# Changing a nanobody against a Pyrobaculum HEPN domain protein

The target is a HEPN domain-containing protein from Pyrobaculum, possibly just one domain of it: MTLFYDFLWEAVRRPRIIIEYANQIGINLPPPPEDFYMRLEYVAKAAKLILEIERDDSVFWRSRCIDAKRFYIEASQDLREMGIVLEDFNLC

The starting nanobody, numbered sequentially along its chain: QVQLVESGGGVVQPGRSLRLSCAASGSISSFNAIGWYRQAPGKQRELVASIINAGDRTNYADSVKGRFTISRDNSKNTMYLQMNSLKPEDTAVYYCYAYRLILSGGYLDDYELYWGQGTQVTVSS

Computed backbone of the complex, before any changes:
Amino acid sequence: MTLFYDFLWEAVRRPRIIIEYANQIGINLPPPPEDFYMRLEYVAKAAKLILEIERDDSVFWRSRCIDAKRFYIEASQDLREMGIVLEDFNLC
Amino acid sequence: QVQLVESGGGVVQPGRSLRLSCAASGSISSFNAIGWYRQAPGKQRELVASIINAGDRTNYADSVKGRFTISRDNSKNTMYLQMNSLKPEDTAVYYCYAYRLILSGGYLDDYELYWGQGTQVTVSS
Repeated sequence: MTLFYDFLWEAVRRPRIIIEYANQIGINLPPPPEDFYMRLEYVAKAAKLILEIERDDSVFWRSRCIDAKRFYIEASQDLREMGIVLEDFNLC
Repeated sequence: QVQLVESGGGVVQPGRSLRLSCAASGSISSFNAIGWYRQAPGKQRELVASIINAGDRTNYADSVKGRFTISRDNSKNTMYLQMNSLKPEDTAVYYCYAYRLILSGGYLDDYELYWGQGTQVTVSS
């Protein structure tokens, strides 16, 4: 039982895991950036796309959406210090 | 702004075939990928088939390999799902989808994701 929140933070460190996951669901993500803050932005945007594609409003989807929203809010705070502004996360 | 409209769903007996179509209001060659998802009652939405425009590669769910074929006609801005040897387990609402990635300096900046409204496929004896 792996929290999607932990998966997203690991994907910032190891982007291959989110790229491979995205491929399994029909998403071909571009190569990840090398810079940490650019990776943070990359994973945040990839997570949102993944959830939109997988959307079925099931309990399982909602649980992952809540986890991704938590990650996204934390990422947005870090990115804001670097002058990067993410769109609001309003999938859930 | 692109609209996707599915057609070709219906009720068929096991072992029969259906062909789904998805007509786009804009060029389908401009998307990074196009494809089909399905959702059966009480189940999670699942990928059925996709075409990745780079290299024109196709992907299929294991449950449909050898039975379903995805294709496209860029001149008609339409993609197709040929469904042969249909089984009751294939009963679902089928959705076409398409996405375009917006890149900045080679990395993901944003995306556009479009869905059709869905077409019901029912395989029942």

Every structure and binding outcome here comes from computation, not experiment.

## 1. Y99→A + L113→V

Making Y99→A + L113→V in the binder's CDR3 gives a design predicted to bind worse. Y99 normally hydrogen-bonds to the backbone of target G26 and N28 and rests against I27, while L113 lies on target E52 and I53. The smaller pair yields no reliable pose, and neither change can be blamed alone. The starting design remains the incumbent, the best so far.

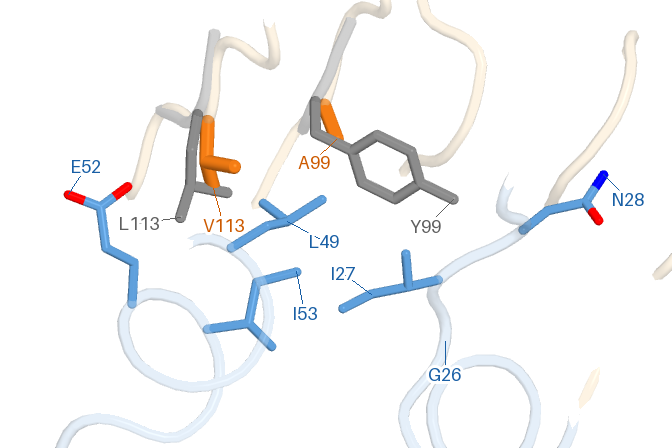
Y99→A + L113→V, overlaid on the starting pose near target G26, N28, E52 and I53, with old side chains gray, new ones orange and target residues blue. The close-ups each come from a single predicted structure, whose polar contacts are dashed; the text counts only contacts that most of the models share.

## 2. Y107→V

With Y107→V in CDR3, predicted binding is about the same. The tyrosine covers target P33 and M38, whereas valine only grazes P33, and binder Y111 loses a hydrogen bond to the backbone of target L49. These contacts appear dispensable here, but the change is not kept.

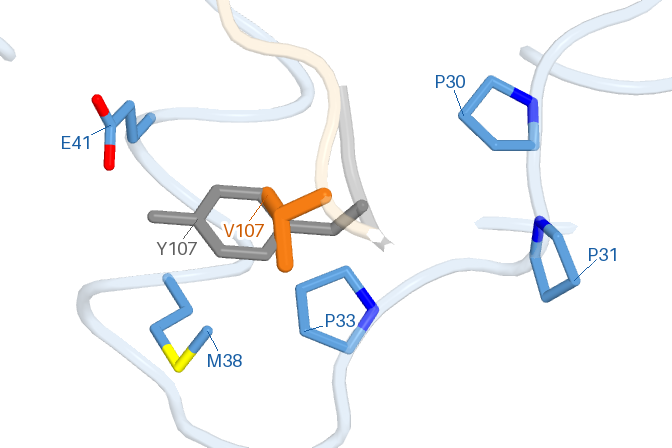
Y107→V beside target P33, M38 and E41.

## 3. Y111→G

Y111→G is predicted to bind worse and is dropped. This CDR3 tyrosine lies along target helix residues K48, L49 and E52, hydrogen-bonding to E52 and the backbone of the other two. Glycine leaves the pose uncertain, plausibly because it removes both the ring and its hydroxyl.

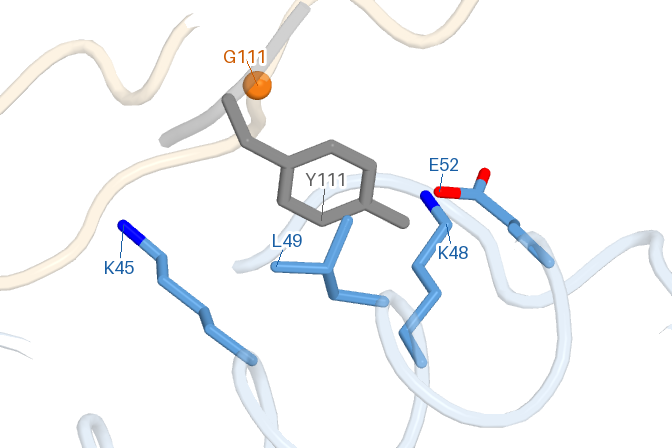
Y111→G beside target K48, L49 and E52.

## 4. L108→I

The CDR3 change L108→I is also predicted to bind worse, so the incumbent stays. Leucine sits against target P30 and K45, but with isoleucine no dependable pose emerges. The two are equal in size, so branching next to the backbone may be the difficulty.

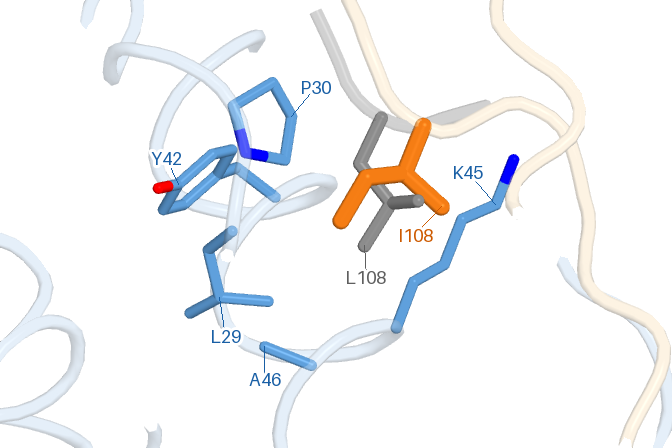
L108→I beside target P30, Y42 and K45.

## 5. Y111→N

Y111→N gives a design predicted to bind worse, again without a settled pose, and is discarded. Asparagine can form hydrogen bonds but lacks tyrosine's reach and flat surface. Together with glycine, it suggests that target K48, L49 and E52 favor a large side chain.

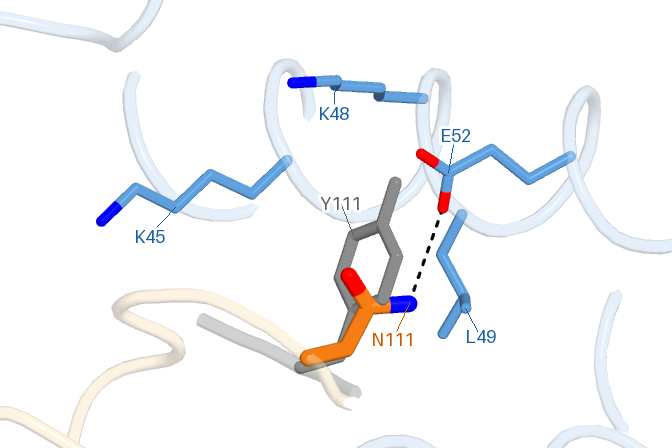
Y111→N beside target K48, L49 and E52.

## 6. L113→E

With L113→E, the binder is predicted to bind worse, and leucine stays. The change puts a negative charge where leucine touched target E52 and I53. The pose is too uncertain to interpret, but repulsion from E52 and lost hydrophobic contact are both plausible.

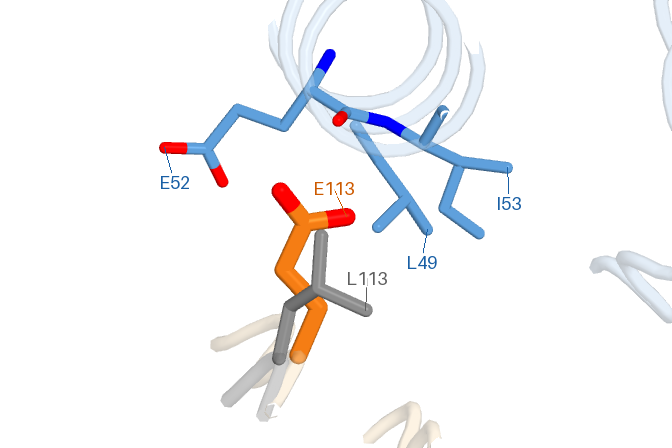
L113→E, overlaid on the starting pose near target L49, E52 and I53.

## 7. Y99→F

Y99→F is predicted to bind worse and is set aside. Phenylalanine keeps the ring but lacks the hydroxyl that can bond to the backbone of target G26 and N28. No trustworthy pose results. Perhaps a ring this large suits the site only when it also satisfies those polar groups.

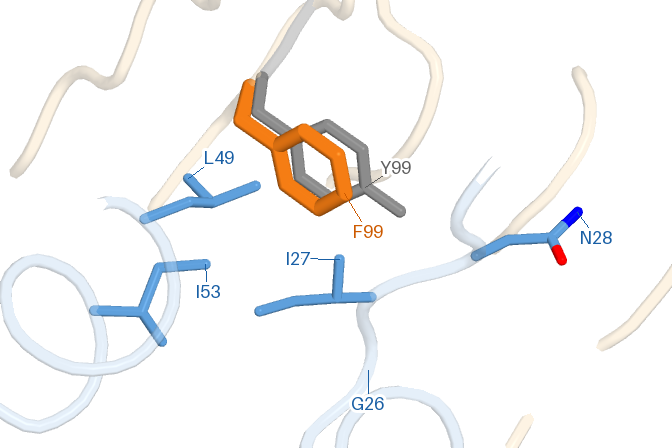
Y99→F beside target G26, I27 and N28.

## 8. L103→Y

L103→Y, in CDR3, leaves predicted binding essentially level and is not adopted. Both side chains touch only target P30, so the ring finds no new partner. Elsewhere, binder Y99 gains contact with target I53, while binder Y97 loses its hydrogen bond to the backbone of target G26.

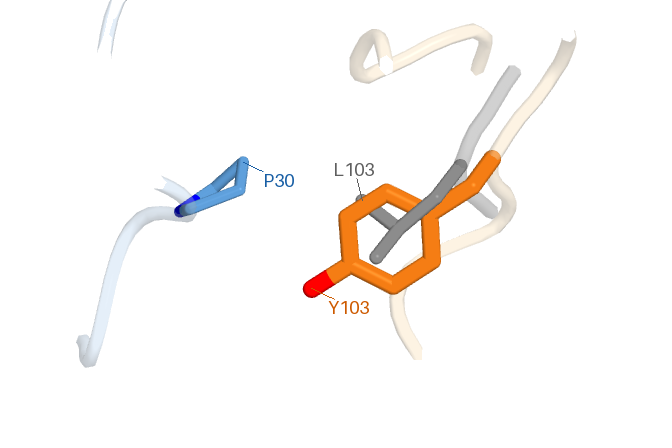
L103→Y beside target P30.

## 9. A33→N + L108→F

The pair A33→N + L108→F is predicted to bind far better and becomes the incumbent. In CDR1, alanine scarcely reaches target G26, whereas asparagine hydrogen-bonds to its backbone and to target N28. F108 keeps leucine's contacts with target P30 and K45, adds Y42 and A46, and makes a backbone hydrogen bond to K45.

Binder L101 also gains target P30, although binder R45 loses a hydrogen bond to target D56 and binder Y107 leaves target P33. An amide suits the polar loop and a ring suits the broader patch, but the credit cannot be divided between them.

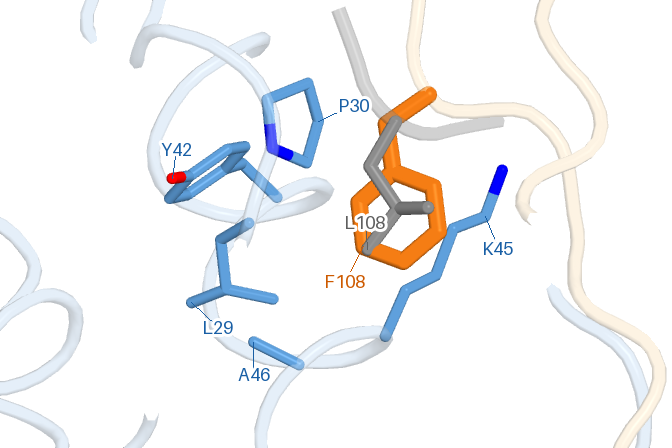
L108→F beside target L29, P30, Y42, K45 and A46.

## 10. L113→R

L113→R is predicted to bind far worse than the new incumbent and is rejected. Arginine could in principle pair with target E52, yet no convincing pose appears. Since both charges fare poorly here, leucine's hydrophobic fit against target I53 probably matters more than charge pairing.

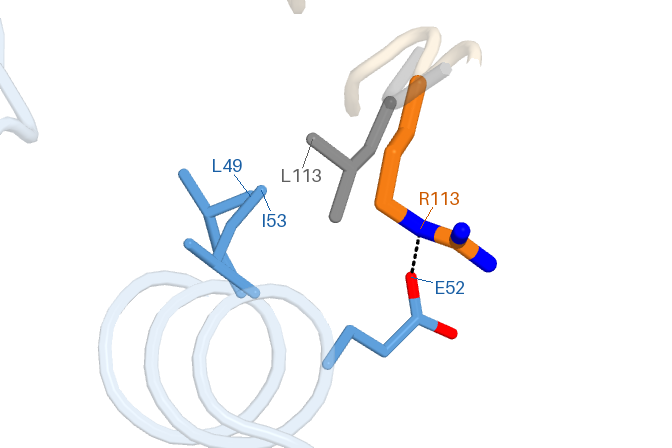
L113→R beside target L49, E52 and I53.

## 11. Y99→V

With Y99→V, the design is predicted to bind far better and takes over as incumbent. Tyrosine has been touching target I27 and L49 and bonding to the N28 backbone. Valine keeps only L49, while binder R45 gains a hydrogen bond to the backbone of target I53.

These contacts do not readily explain so large a gain. With binder N33 now bonding to the loop, a compact side chain may let the surfaces settle together. The earlier alanine and phenylalanine designs both lacked N33 and F108.

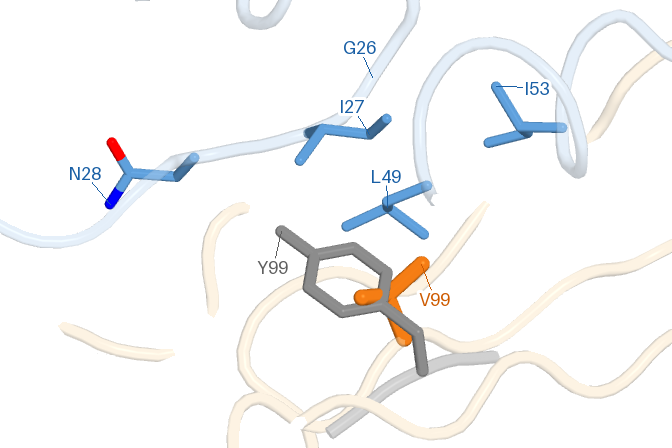
Y99→V beside target I27, N28 and L49.

## 12. L101→N + Y107→V

Combining L101→N + Y107→V in CDR3 gives a design predicted to bind worse, and neither is kept. Position 101 trades contact with target L29 for P30 and a hydrogen bond to the N28 backbone. V107 retains target M38 but loses tyrosine's contact and hydrogen bond with E41, and binder F108 loses its backbone bond to target K45. Y107→V was neutral alone, which points toward position 101, though that was in a different background.

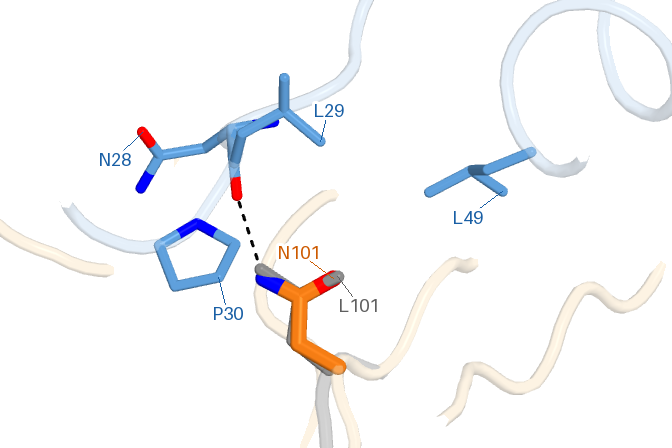
L101→N beside target N28, L29 and P30.

## 13. L101→S + D109→E

L101→S + D109→E, both in CDR3, is likewise predicted to bind worse, leaving the incumbent in place. Serine touches target P30 instead of L29. E109 preserves aspartate's charge and backbone hydrogen bond to target K45, and binder L113 gains target L49. Losing L29 is common to both polar replacements at 101, but neither is tested alone.

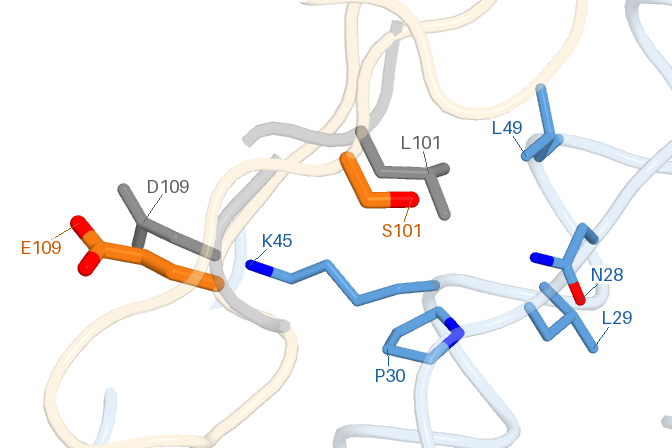
L101→S + D109→E beside target L29, P30 and K45.

## 14. N59→S

Predicted binding barely moves with N59→S in CDR2, so asparagine stays. It hydrogen-bonds to the backbone of target N23, whereas the shorter serine makes no consistent contact. That bond apparently contributes little.

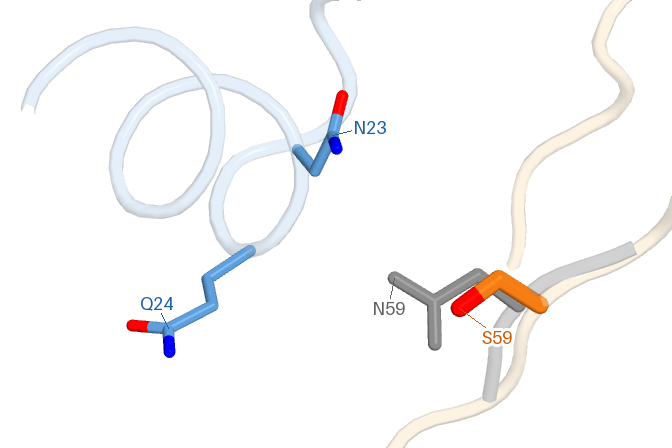
N59→S beside target N23 and Q24.

## 15. Y97→S

Y97→S, at the start of CDR3, is predicted to bind far worse and is dropped. Tyrosine spans target G26 and I53 and hydrogen-bonds to the G26 backbone. Serine holds neither, and binder L101 loses target L29. Design 8 tolerated losing that hydrogen bond, so the ring's packing may be the larger contribution.

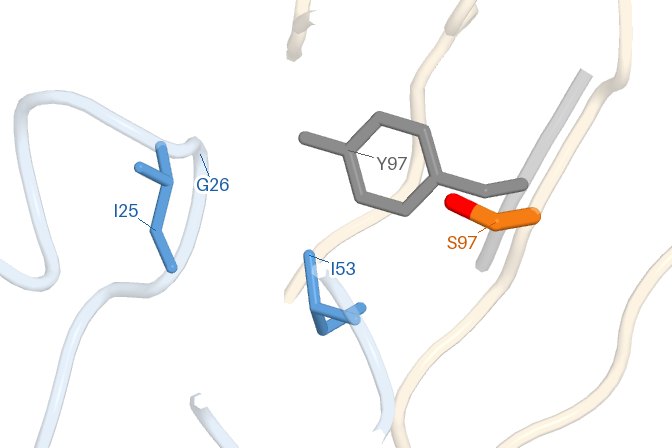
Y97→S beside target I25, G26 and I53.

## 16. Y97→K

With Y97→K, the design is again predicted to bind far worse, and tyrosine stays. Lysine only brushes target I25, G26, I27 and I53. Binder N33 loses its contact and backbone hydrogen bond with target N28, and binder R45 loses its bond to target I53. A flexible, charged chain seems a poor substitute for a ring that may also steady its neighbors.

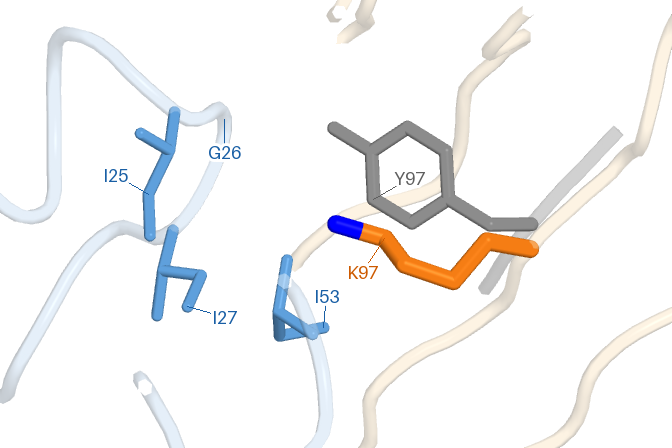
Y97→K beside target I25, G26, I27 and I53.

## 17. D109→K

The charge reversal D109→K is predicted to bind better and becomes the incumbent. Aspartate formed a salt bridge with target K45 in the starting design, but now contributes only a backbone hydrogen bond. Lysine keeps that bond, lies against target E41 and forms a salt bridge with it. This pairing likely outweighs the losses nearby: binder Y107 gives up E41 while regaining target P33, and binder F108 loses its backbone bond to K45.

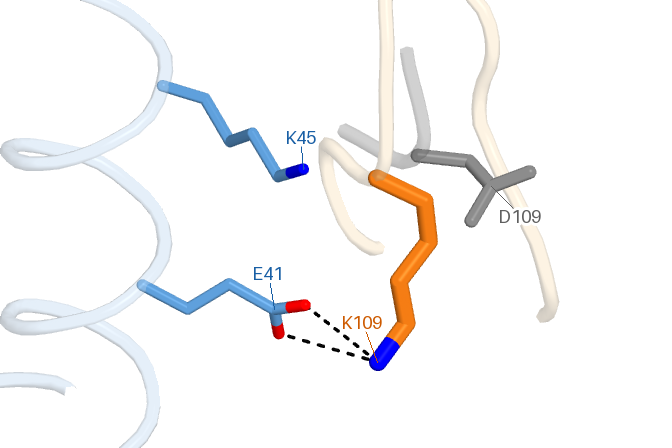
D109→K beside target E41 and K45.

## 18. F108→M

F108→M is predicted to bind worse and is not kept. Methionine still touches target L29, P30, K45 and A46 but misses Y42, and binder L101 loses target L29. Given the isoleucine result too, hydrophobicity alone seems insufficient, and the ring probably fills this site more fully.

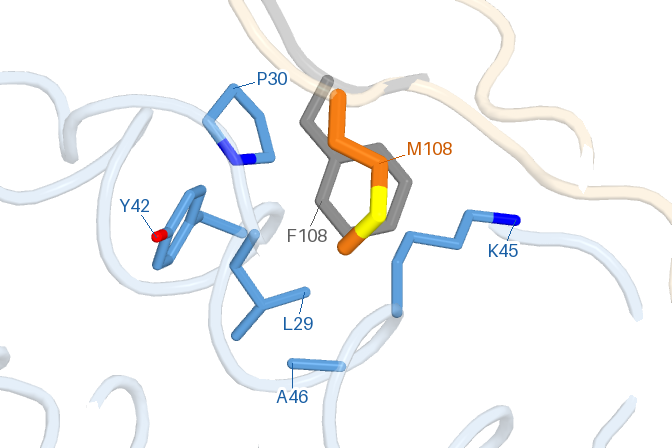
F108→M beside target L29, P30, Y42, K45 and A46.

## The final design

Design 17 is the best overall, carrying A33→N + Y99→V + L108→F + D109→K. It has a confidently modelled interface and is predicted to bind far better than the starting nanobody.

Its sequence: QVQLVESGGGVVQPGRSLRLSCAASGSISSFNNIGWYRQAPGKQRELVASIINAGDRTNYADSVKGRFTISRDNSKNTMYLQMNSLKPEDTAVYYCYAVRLILSGGYFKDYELYWGQGTQVTVSS

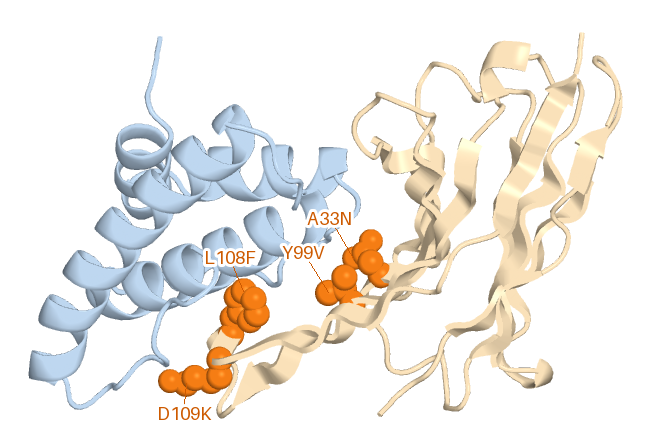
The final complex, with the target pale blue, the binder pale orange and the changed side chains as orange spheres.

## What this target wants from a binder

The predictions favor hydrophobic coverage of the target's helical surface and adjoining loop. Binder position 97 wants tyrosine across target G26 and I53, and 111 wants tyrosine along target K48, L49 and E52. Position 108 does best with phenylalanine, reaching from target L29 and P30 to Y42, while 113 favors leucine against target I53. Once N33 and F108 are present, 99 prefers a compact valine against target L49.

Well-placed polar groups complete the interface: lysine at binder 109 for target E41, and asparagine at 33 for target G26 and N28, although the latter is never tested alone. Binder positions 59, 103 and 107 appear more tolerant.

The predictions argue against shrinking the binder's tyrosines at 97 and 111, placing a charge at 97 or 113, or using isoleucine or methionine at 108. More tentatively, they also disfavor a small polar residue at 101, where leucine covers target L29 and P30.